Target, the ribonuclease VapC from Actinomycetales bacterium mxb001: MIVPDVNLLLYAMNYDSDQHEAAWTWWESAQHGPERIGLAWSVITAYIRLTTSPVVMPRPLSVEQATADARSWTESPLTDMLVPGSEHLHVMERLLDEAGNGGELTSDAHLAALAMENAGTVFSTDHDFARFPSIRWVNPLDR
Starting nanobody, numbered sequentially from its first residue: DVQLVESGGGLVQPGGSLRLSCAASESILKFYHMAWYRQGPGEQRELVAVIRTNGITYYADSVKGRFTISRDNAKNMVYLLMSNLRPEDTAVYYCNRYYGEPWGQGTQVTVSS

This is the structural model for those sequences.
């Protein structure tokens, strides 16, 4: 199962990014299978927030445009919407303990825990995922 | 549910042009990215072109500079203008929501030579 982080989705949908072509190619291919896509609602909400923010984006999307992007992902037949299991906080605690820190790593630990609970791999350009040795993490844009 | 009906296929000579049309049964196009796909004989269905709700377009490398996707939300239409057609473009062409289901019957394009 492919569990994408928000940074890859931002690159895939943003023409102005230097990584756009590589992220678009990876994301388009991933959505054809055979692996399933595991989407977290925390990733979807972060995508909408960041792409519609005039503070973050020089040319922000409208809400309608940002939700059209999200809809193309959530309505795909290969997509599973991930929800925390009964042990989710315990899994997060173990991951944060492995990293030796909380703070900025807390949202990364949430996504990592969702991936572990679903036998998934986190796909992200964020090197902070290397701080969780118990998870599978791949940067698909490395090469 | 929404129906998407492809039309405008046919037999054309190499170097020729065709315009494919996709009619939607209701006013949904402003909510969805739309795409054209194709499937050649014995091949898997492949993405040809995407048009986002904001008008941004993407093309497969094999068709860049030759094909143009467009949309008319007022008419509930999506178009694919194909220029400089090659025998390799021979396929059944499908219109759909980007990663949508189900698939229609498509429209056959045959580039003969």
């Amino acid at each position: 199962m492919i569990v994408p982080d928000v940074n890859l989705l931002l690159y895939a949908m943003n023409y102005d990014s230097d990584q756009h072509e590589a992220a678009w190619t990876w994301w388009e291919s991933a959505q054809h299978g055979p692996e399933r896509i595991g989407l977290a609602w925390s990733v979807i909400t972060a995508y909408i927030r960041l792409t519609t923010s005039p503070v973050v984006m020089p040319r922000p999307l409208s809400v309608e445009q940002a939700t059209a992007d999200a809809r193309s992902w959530t309505e795909s037949p290969l997509t599973d919407m991930l929800v925390p299991g009964s042990e989710h906080l315990h899994v997060m605690e173990r991951l944060l303990d492995e990293a030796g820190n909380g703070g900025e790593l807390t949202s990364d630990a949430h996504l990592a825990a969702l991936a572990m609970e679903n036998a998934g791999t986190v796909f992200s350009t964020d090197h902070d995922f290397a701080r969780f040795p118990s998870i599978r993490w791949v940067n698909p844009l490395d090469r | 549910d929404v129906q998407l009906v492809e039309s405008g296929g046919g037999l054309v000579q190499p170097g020729g042009s065709l315009r494919l049309s996709c009619a939607a049964s209701e006013s949904i196009l402003k909510f969805y990215h739309m795409a054209w796909y194709r499937q050649g004989p014995g091949e898997q269905r492949e993405l040809v072109a995407v048009i986002r709700t904001n008008g941004i377009t993407y093309y497969a490398d094999s068709v860049k500079g030759r094909f143009t996707i467009s949309r008319d939300n007022a008419k509930n239409m999506v178009y694919l203008l194909m220029s400089n057609l090659r025998p390799e473009d021979t396929a059944v062409y499908y219109c759909n929501r980007y990663y949508g289901e189900p698939w229609g019957q498509g429209t056959q394009v045959t580039v003969s030579s």

Every structure and every verdict on binding below was computed, from modelled complexes and the scores of their interfaces; nothing was measured.

## Mutant 1: Tyr32Phe + Ile56Pro

The starting design was the first incumbent, the design to beat. Its Tyr32, in CDR1, packed on the target's Arg71, and its Ile56, in CDR2, packed on the target's Tyr15. The first mutation removed only a hydroxyl; the second put a rigid proline in place of a greasy, flexible side chain.

Predicted binding was weaker, and the incumbent stayed. The mutant's complex was modelled too uncertainly for its new contacts to be read. Proline can restrict a loop's shape, which may have hurt CDR2, but the two mutations came together and neither can be blamed alone.

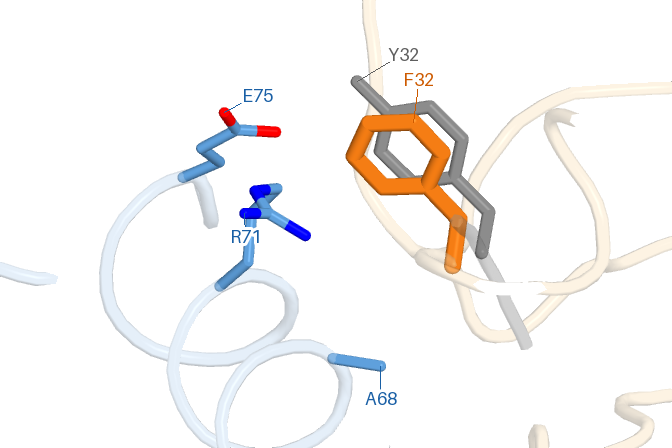
Tyr32Phe in close-up, with the old side chain in gray, the new one in orange and the target's Ala68, Arg71 and Glu75 in blue. Each close-up shows one of several predicted models, with close polar atoms joined by dashes; the text goes by what most predictions agree on, which may be fewer bonds.

## Mutant 2: Tyr32Phe + Arg52Lys

Tyr32Phe came back with a new partner. In the incumbent, Arg52 of CDR2 formed a salt bridge with the target's Asp69, while its side chain also packed on Met13 and hydrogen-bonded to that residue's backbone. Lysine keeps the positive charge but has a different, less versatile polar group.

Predicted binding was again weaker, and the incumbent was kept. No trustworthy arrangement of the interface emerged. A likely reading is that charge alone did not replace what arginine offered, though the loss of the Tyr32 hydroxyl may have contributed.

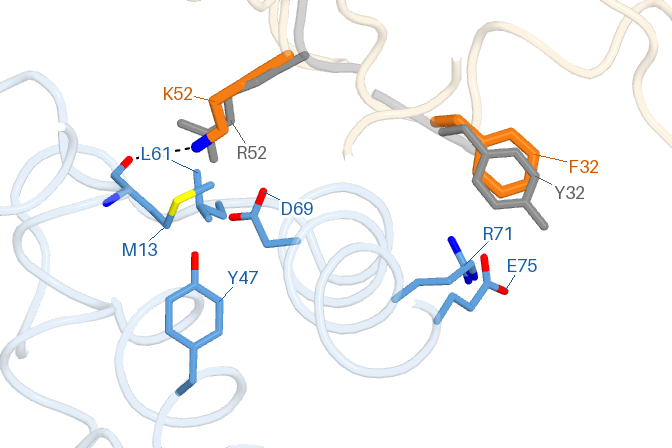
Arg52Lys and Tyr32Phe, shown with the target's Met13, Tyr47, Leu61, Asp69, Arg71 and Glu75.

## Mutant 3: Asn54Gly + Tyr58His

Both mutations were in CDR2. Asn54 packed on the target's Gln65, and Tyr58 lay against the target's Tyr15, His20 and Trp24. Glycine removed the first side chain altogether; histidine exchanged a large aromatic ring for a smaller, more polar one.

Predicted binding was about unchanged, so the incumbent stayed. Gly54 kept only a marginal contact with Gln65, and His58 still packed on Trp24 but no longer on Tyr15 or His20. The lost contacts apparently mattered little, or a gain from one mutation hid a cost from the other.

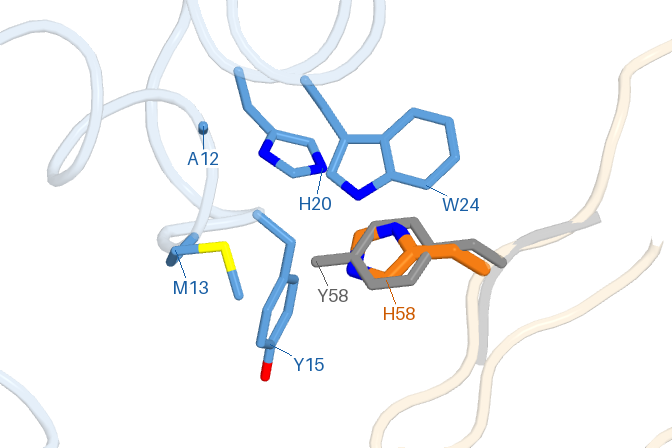
Tyr58His, shown with the target's Ala12, Met13, Tyr15, His20 and Trp24.

## Mutant 4: Thr57Arg + Tyr98Arg

Thr57, in CDR2, used its backbone to hydrogen-bond to the target's Tyr15. Tyr98, in CDR3, packed on the target's Trp24. Each was replaced by a long, positively charged arginine.

This mutant had weaker predicted binding, and the incumbent was retained. Its interface could not be modelled with confidence. Arginine at 98 put a charge where an aromatic ring had rested on tryptophan, a plausible source of trouble, but the pair does not separate that effect from Thr57Arg.

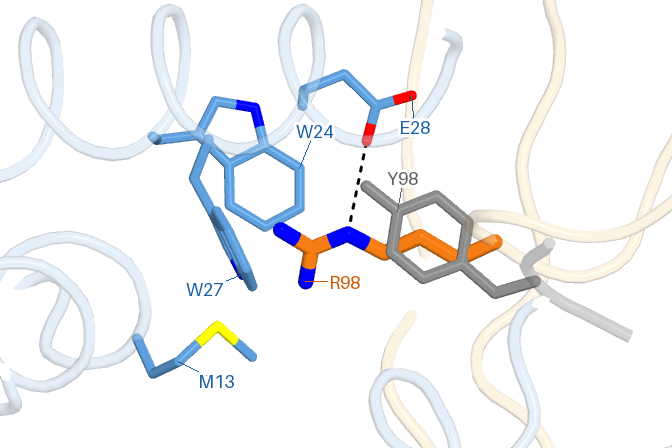
Tyr98Arg, shown with the target's Met13, Trp24, Trp27 and Glu28.

## Mutant 5: Phe31Thr + Tyr58His

Tyr58His was tried again, this time with a mutation in CDR1. Phe31 touched the target only through its backbone, which hydrogen-bonded to Arg71; its large hydrophobic ring had no listed partner. Tyr58 still packed on the target's Tyr15, His20 and Trp24.

Predicted binding was stronger, and both mutations were carried forward in a new incumbent. Thr31 kept the backbone hydrogen bond and also packed on Arg71. His58 hydrogen-bonded to Tyr15 while packing on it and on Trp24. A small polar residue probably suited the surroundings of Arg71 better than an unused phenyl ring, but the share owed to each mutation remains open.

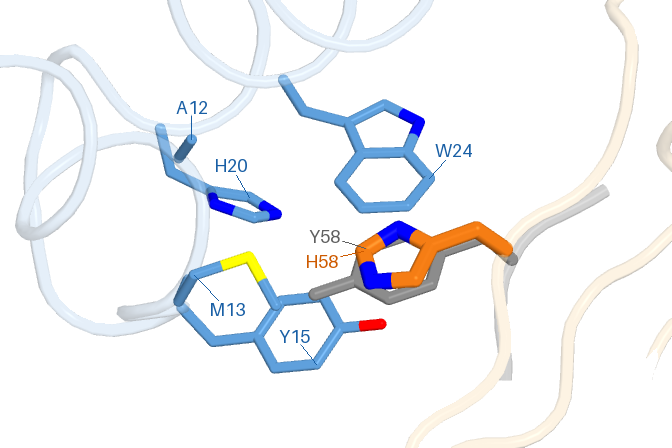
Tyr58His, shown with the target's Ala12, Met13, Tyr15, His20 and Trp24.

## Mutant 6: Asn54Leu + Thr57Leu

Two polar CDR2 residues became leucine. Asn54 packed on the target's Gln65, and the backbone of Thr57 hydrogen-bonded to the target's Tyr15.

Predicted binding was weaker, and the incumbent held its place. The model gave no dependable view of the altered loop. Placing a hydrophobic side chain near polar Gln65 offered it no polar partner, which may be part of the reason; the effect of Thr57Leu cannot be told apart from it.

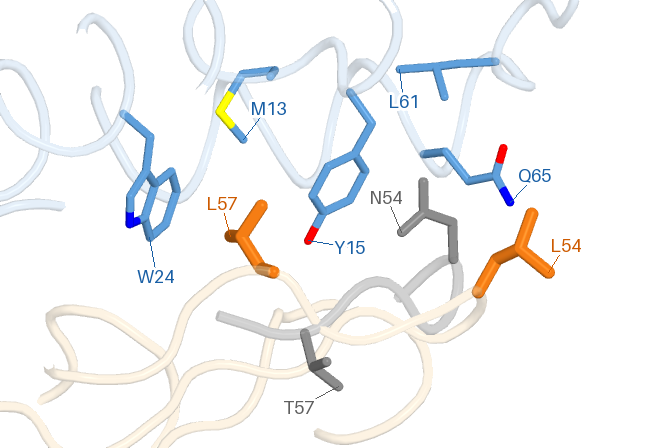
Thr57Leu and Asn54Leu, with the mutant laid onto the incumbent's pose and the target's Met13, Tyr15, Trp24, Leu61 and Gln65 drawn.

## Mutant 7: Tyr32Asp + His58Tyr

Tyr32 packed on the target's Arg71. His58, by now part of the incumbent, packed on Tyr15 and Trp24 and hydrogen-bonded to Tyr15. The mutant placed a negative charge at 32 and restored the original tyrosine at 58.

Predicted binding was weaker, and the incumbent, with His58, remained. The contacts could not be read reliably. Aspartate could in principle attract Arg71, but it lacks an aromatic ring and would also be repelled by nearby Glu75. The return to Tyr58 may have cost something too.

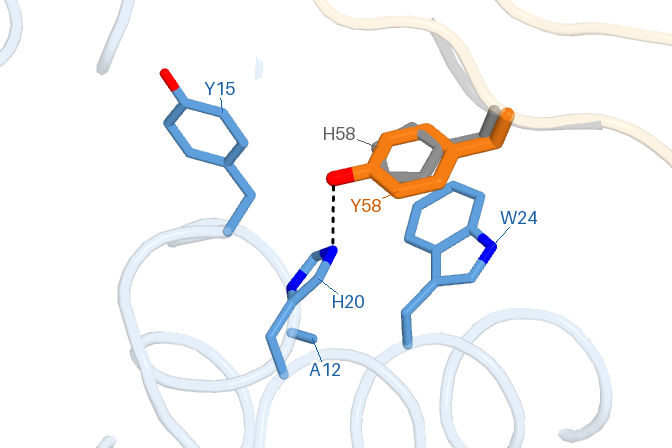
His58Tyr, shown with the target's Ala12, Tyr15, His20 and Trp24.

## Mutant 8: Arg52Lys + Arg97Tyr

Both mutations altered an arginine that formed a salt bridge. Arg52 paired with the target's Asp69 and also held Met13; Arg97, in CDR3, paired with the target's Glu75. Lysine preserved the charge at 52, whereas tyrosine removed it at 97.

Predicted binding was far weaker, and the incumbent was unchanged. Once more the complex was too uncertain to interpret. Losing positive charge opposite Glu75 may have added to the damage of replacing Arg52, but this pair cannot divide the loss between them.

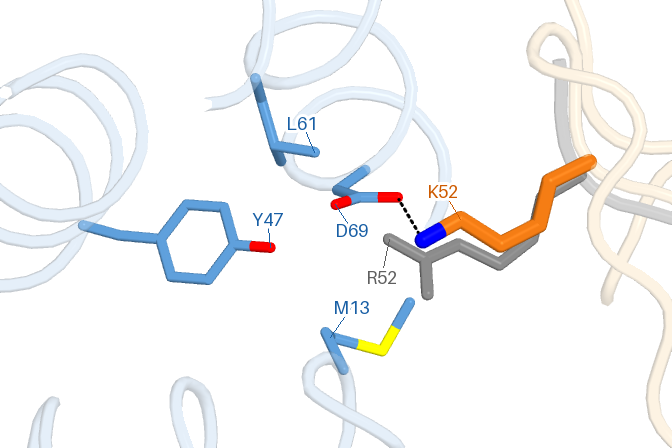
Arg52Lys, shown with the target's Met13, Tyr47, Leu61 and Asp69.

## Mutant 9: Tyr98Leu

This was a single mutation, so its effect could be read directly. Tyr98 packed on the target's Trp24. Leucine is smaller, and it is neither aromatic nor able to hydrogen-bond through its side chain.

Predicted binding was stronger, and Tyr98Leu joined the incumbent. The contacts do not explain why: Leu98 only grazed the target's Ser72, and neighboring Tyr99 gained packing on Ser72 but lost its hydrogen bonds to Glu28 and its packing on His32. The gain belongs to the mutation, but its cause stays unclear.

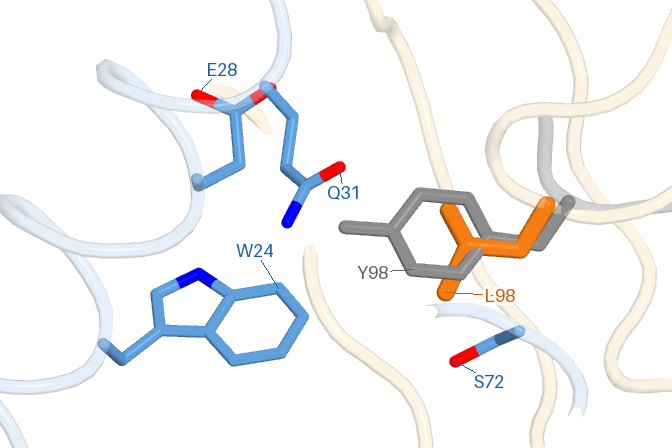
Tyr98Leu, shown with the target's Trp24, Glu28, Gln31 and Ser72.

## Mutant 10: His33Asn + Ile56Phe

His33, in CDR1, packed on the target's Ala68 and Asp69 and hydrogen-bonded to Asp69. Ile56 packed on the target's Tyr15. Asparagine is smaller than histidine but still polar; phenylalanine brought an aromatic ring to face a tyrosine.

Predicted binding was far stronger, and both mutations entered the incumbent. Asn33 kept the hydrogen bond to Asp69 and the packing on Ala68, and Phe56 still packed on Tyr15. In CDR3, Leu98 now packed properly on Ser72, and Tyr99 reached Trp73. Aromatic pairing at 56 and a compact polar group at 33 both fit the result, though their shares are unknown.

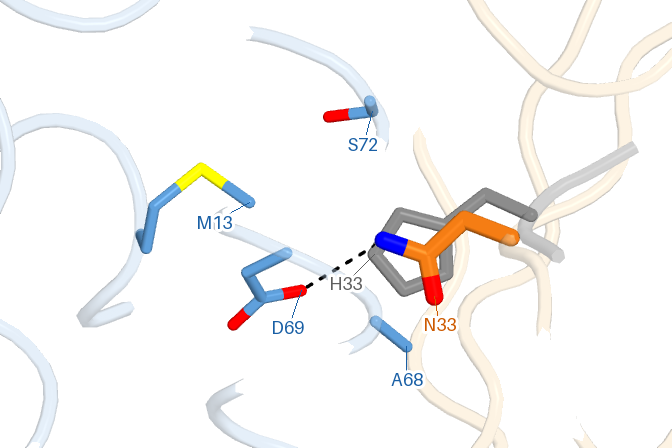
His33Asn, shown with the target's Met13, Ala68, Asp69 and Ser72.

## Mutant 11: Tyr32Leu + Asn54His

In this incumbent, Tyr32 packed on the target's Arg71 and hydrogen-bonded to Glu75, while Asn54 packed on Gln65. Leucine removed both the ring and the hydroxyl at 32; histidine enlarged the side chain at 54 and kept it polar.

Predicted binding was weaker, and the incumbent stayed. His54 still packed on Gln65, but Leu32 had only slight contact with Arg71 and no hydrogen bond to Glu75, and Thr31 lost its packing on Arg71. The contacts point to position 32, where leucine could not supply a polar group, as the likelier source of the loss.

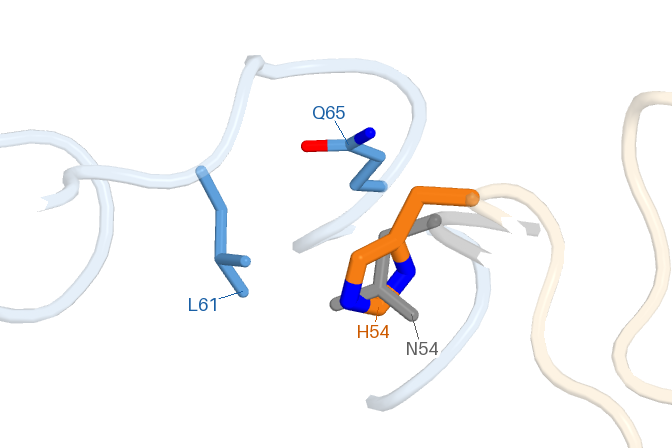
Asn54His, shown with the target's Leu61 and Gln65.

## Mutant 12: Arg52Met + Asn54Leu

Arg52 still held the target's Asp69 by a salt bridge and Met13 by packing and a backbone-directed hydrogen bond. Asn54 packed on Gln65. Both were exchanged for uncharged, hydrophobic side chains.

Predicted binding was far weaker, and the incumbent was kept. The binder shifted on the target: Met52 packed on Met13 and Trp24, Leu54 moved to Leu61, and Tyr32 left Arg71 for Ala68. Methionine cannot pair with Asp69, so losing that charge probably helped to unseat the pose, with Asn54Leu a possible contributor.

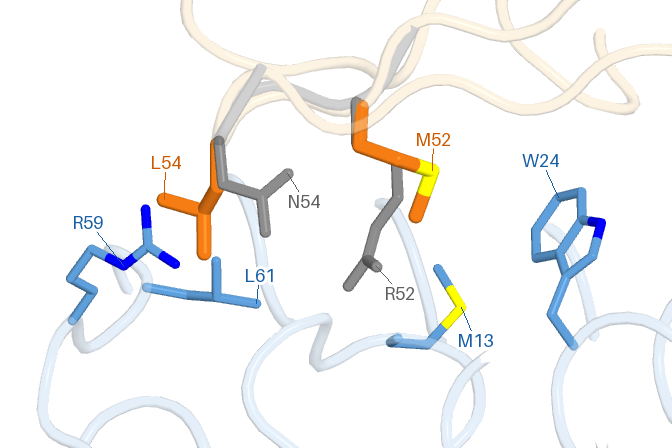
Arg52Met and Asn54Leu, with the old binder laid onto the new pose and the target's Met13, Trp24, Arg59 and Leu61 drawn.

## Mutant 13: Thr57Arg + Arg97Thr

Thr57 no longer had a steady contact with the target in this incumbent. Arg97 still formed its salt bridge with the target's Glu75. The mutant added a positive charge at 57 and removed one at 97.

Predicted binding was about the same, and the incumbent stayed. Neither Arg57 nor Thr97 made a steady contact, and Thr31 lost its packing on Arg71. The salt bridge to Glu75 therefore seemed dispensable here, unless the charge added at 57 offset its loss.

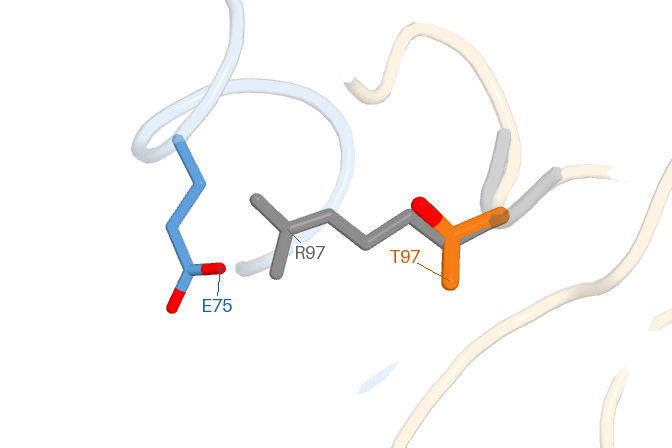
Arg97Thr, shown with the target's Glu75.

## Mutant 14: Leu98Tyr + Glu101Ala

Leu98 packed on the target's Ser72, and Glu101, also in CDR3, packed on the target's Pro77. The mutant restored the original tyrosine at 98 and cut Glu101 back to a methyl group.

Predicted binding was weaker, and the incumbent was retained. Tyr98 packed on Trp24 and Ser72 and hydrogen-bonded to Glu28, as did Tyr99, but Tyr99 gave up Trp73 and Ala101 hardly met Pro77. The result agrees with the earlier gain from leucine at 98, even though tyrosine made more visible contacts. The shortened residue 101 may also have contributed.

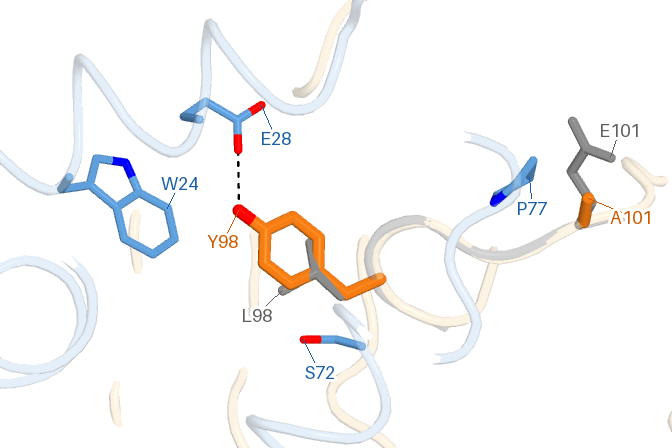
Leu98Tyr and Glu101Ala, shown with the target's Trp24, Glu28, Ser72 and Pro77.

## Mutant 15: Phe56Tyr

Phe56 packed on the target's Tyr15. This lone mutation added a hydroxyl to the ring.

Predicted binding was essentially unchanged, so the incumbent stayed. Tyr56 packed on Tyr15 just as Phe56 had, and Asn54 picked up packing on Leu61. The shared aromatic ring probably matters more here than the hydroxyl.

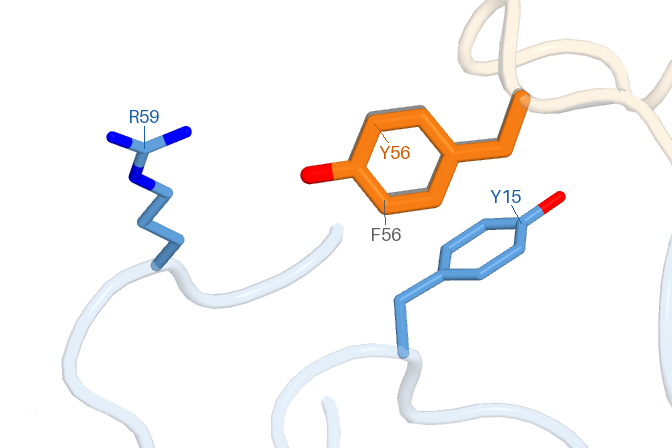
Phe56Tyr, shown with the target's Tyr15 and Arg59.

## Mutant 16: Asn33Tyr + Tyr99Asn

Asn33 packed on the target's Ala68 and hydrogen-bonded to Asp69. Tyr99 packed on Gln31, Ser72 and Trp73. The mutant put a bulky ring at 33 and took one away at 99.

Predicted binding was far weaker, and the incumbent was unchanged. No reliable set of contacts could be modelled. Tyrosine may have been too large for the place beside Ala68, and asparagine lacks the ring that lay on Trp73; the pair leaves open which mattered more.

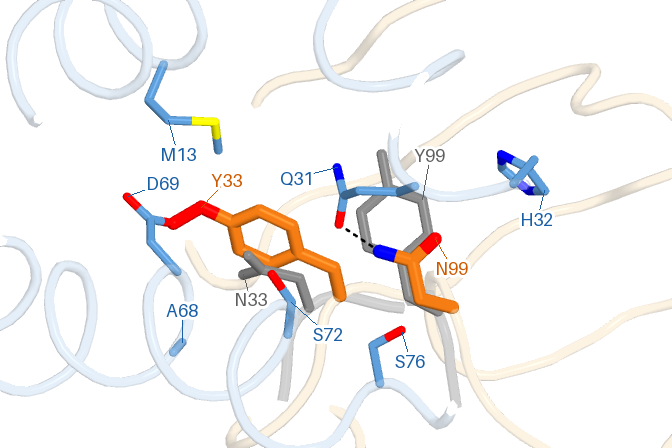
Tyr99Asn and Asn33Tyr, shown with the target's Met13, Gln31, His32, Ala68, Asp69, Ser72 and Ser76.

## Mutant 17: Tyr32His + Tyr99His

Tyr32 packed on the target's Arg71 and hydrogen-bonded to Glu75; Tyr99 packed on Gln31, Ser72 and Trp73. Histidine is smaller than tyrosine, but it is also aromatic and able to hydrogen-bond.

Predicted binding was about the same, and the incumbent stayed. His32 preserved both of the old contacts. His99 lost Trp73 but hydrogen-bonded to Glu28, Gln31 and the backbone of Ser72. Retaining a polar aromatic ring at each position likely explains the tolerance.

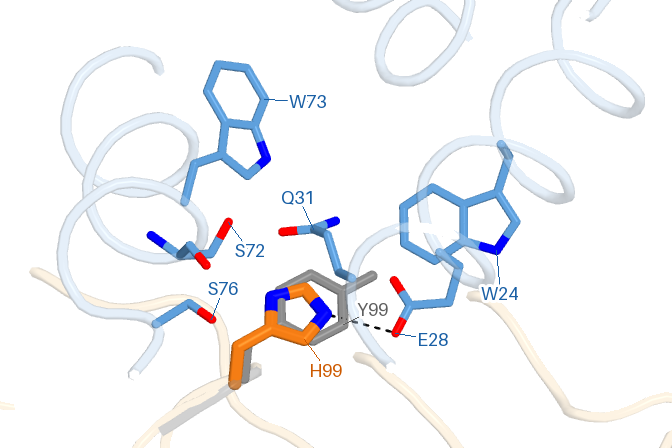
Tyr99His, shown with the target's Trp24, Glu28, Gln31, Ser72, Trp73 and Ser76.

## The best design and what this target wants

The best design was the mutant that introduced His33Asn + Ile56Phe, which also carried Phe31Thr, Tyr58His and Tyr98Leu. Its predicted binding was far stronger than that of the starting nanobody, and its interface was modelled with confidence.

Final sequence: DVQLVESGGGLVQPGGSLRLSCAASESILKTYNMAWYRQGPGEQRELVAVIRTNGFTHYADSVKGRFTISRDNAKNMVYLLMSNLRPEDTAVYYCNRLYGEPWGQGTQVTVSS

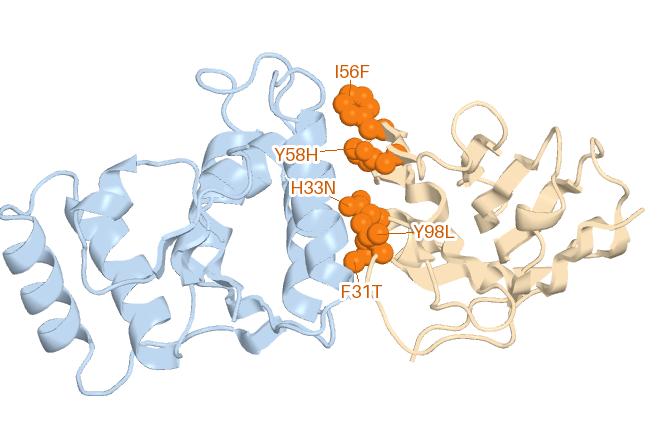
The whole final complex, with the target in pale blue, the binder in pale orange and the side chains that differ from the start as orange spheres.

The predictions favor a binder that meets the target's charged helical surface with matched polar groups and its aromatic residues with rings. Arg52 looks central: it pairs with Asp69 and holds Met13, and every mutant that replaced it, even with lysine, was predicted to bind more weakly, though always alongside another mutation. At 32, a polar aromatic residue is favored beside Arg71 and Glu75; tyrosine and histidine served, while phenylalanine, aspartate and leucine appeared only in weaker mutants. At 33, a small polar residue such as asparagine can reach Asp69, and tyrosine is a risk.

Position 56 favors an aromatic ring against Tyr15, with or without a hydroxyl, and proline is best avoided. Position 98 favors leucine, the clearest single gain, although the contacts do not show why; arginine and a return to tyrosine both came with losses. At 99, tyrosine or histidine is favored over asparagine. Threonine at 31 and histidine at 58 are reasonable choices, but their benefit was never isolated.

Other positions seem more forgiving. Position 54 accepted glycine, whereas leucine occurred only in weaker mutants. Arginine at 57 and threonine at 97 were tolerated together, so the salt bridge to Glu75 looks useful but not essential. Glu101 is worth keeping against Pro77 until its replacement is tested alone. Above all, the predictions advise against trading the polar and charged groups facing Asp69, Arg71 and Glu75 for greasy ones, and against judging a mutation by how many contacts it appears to add.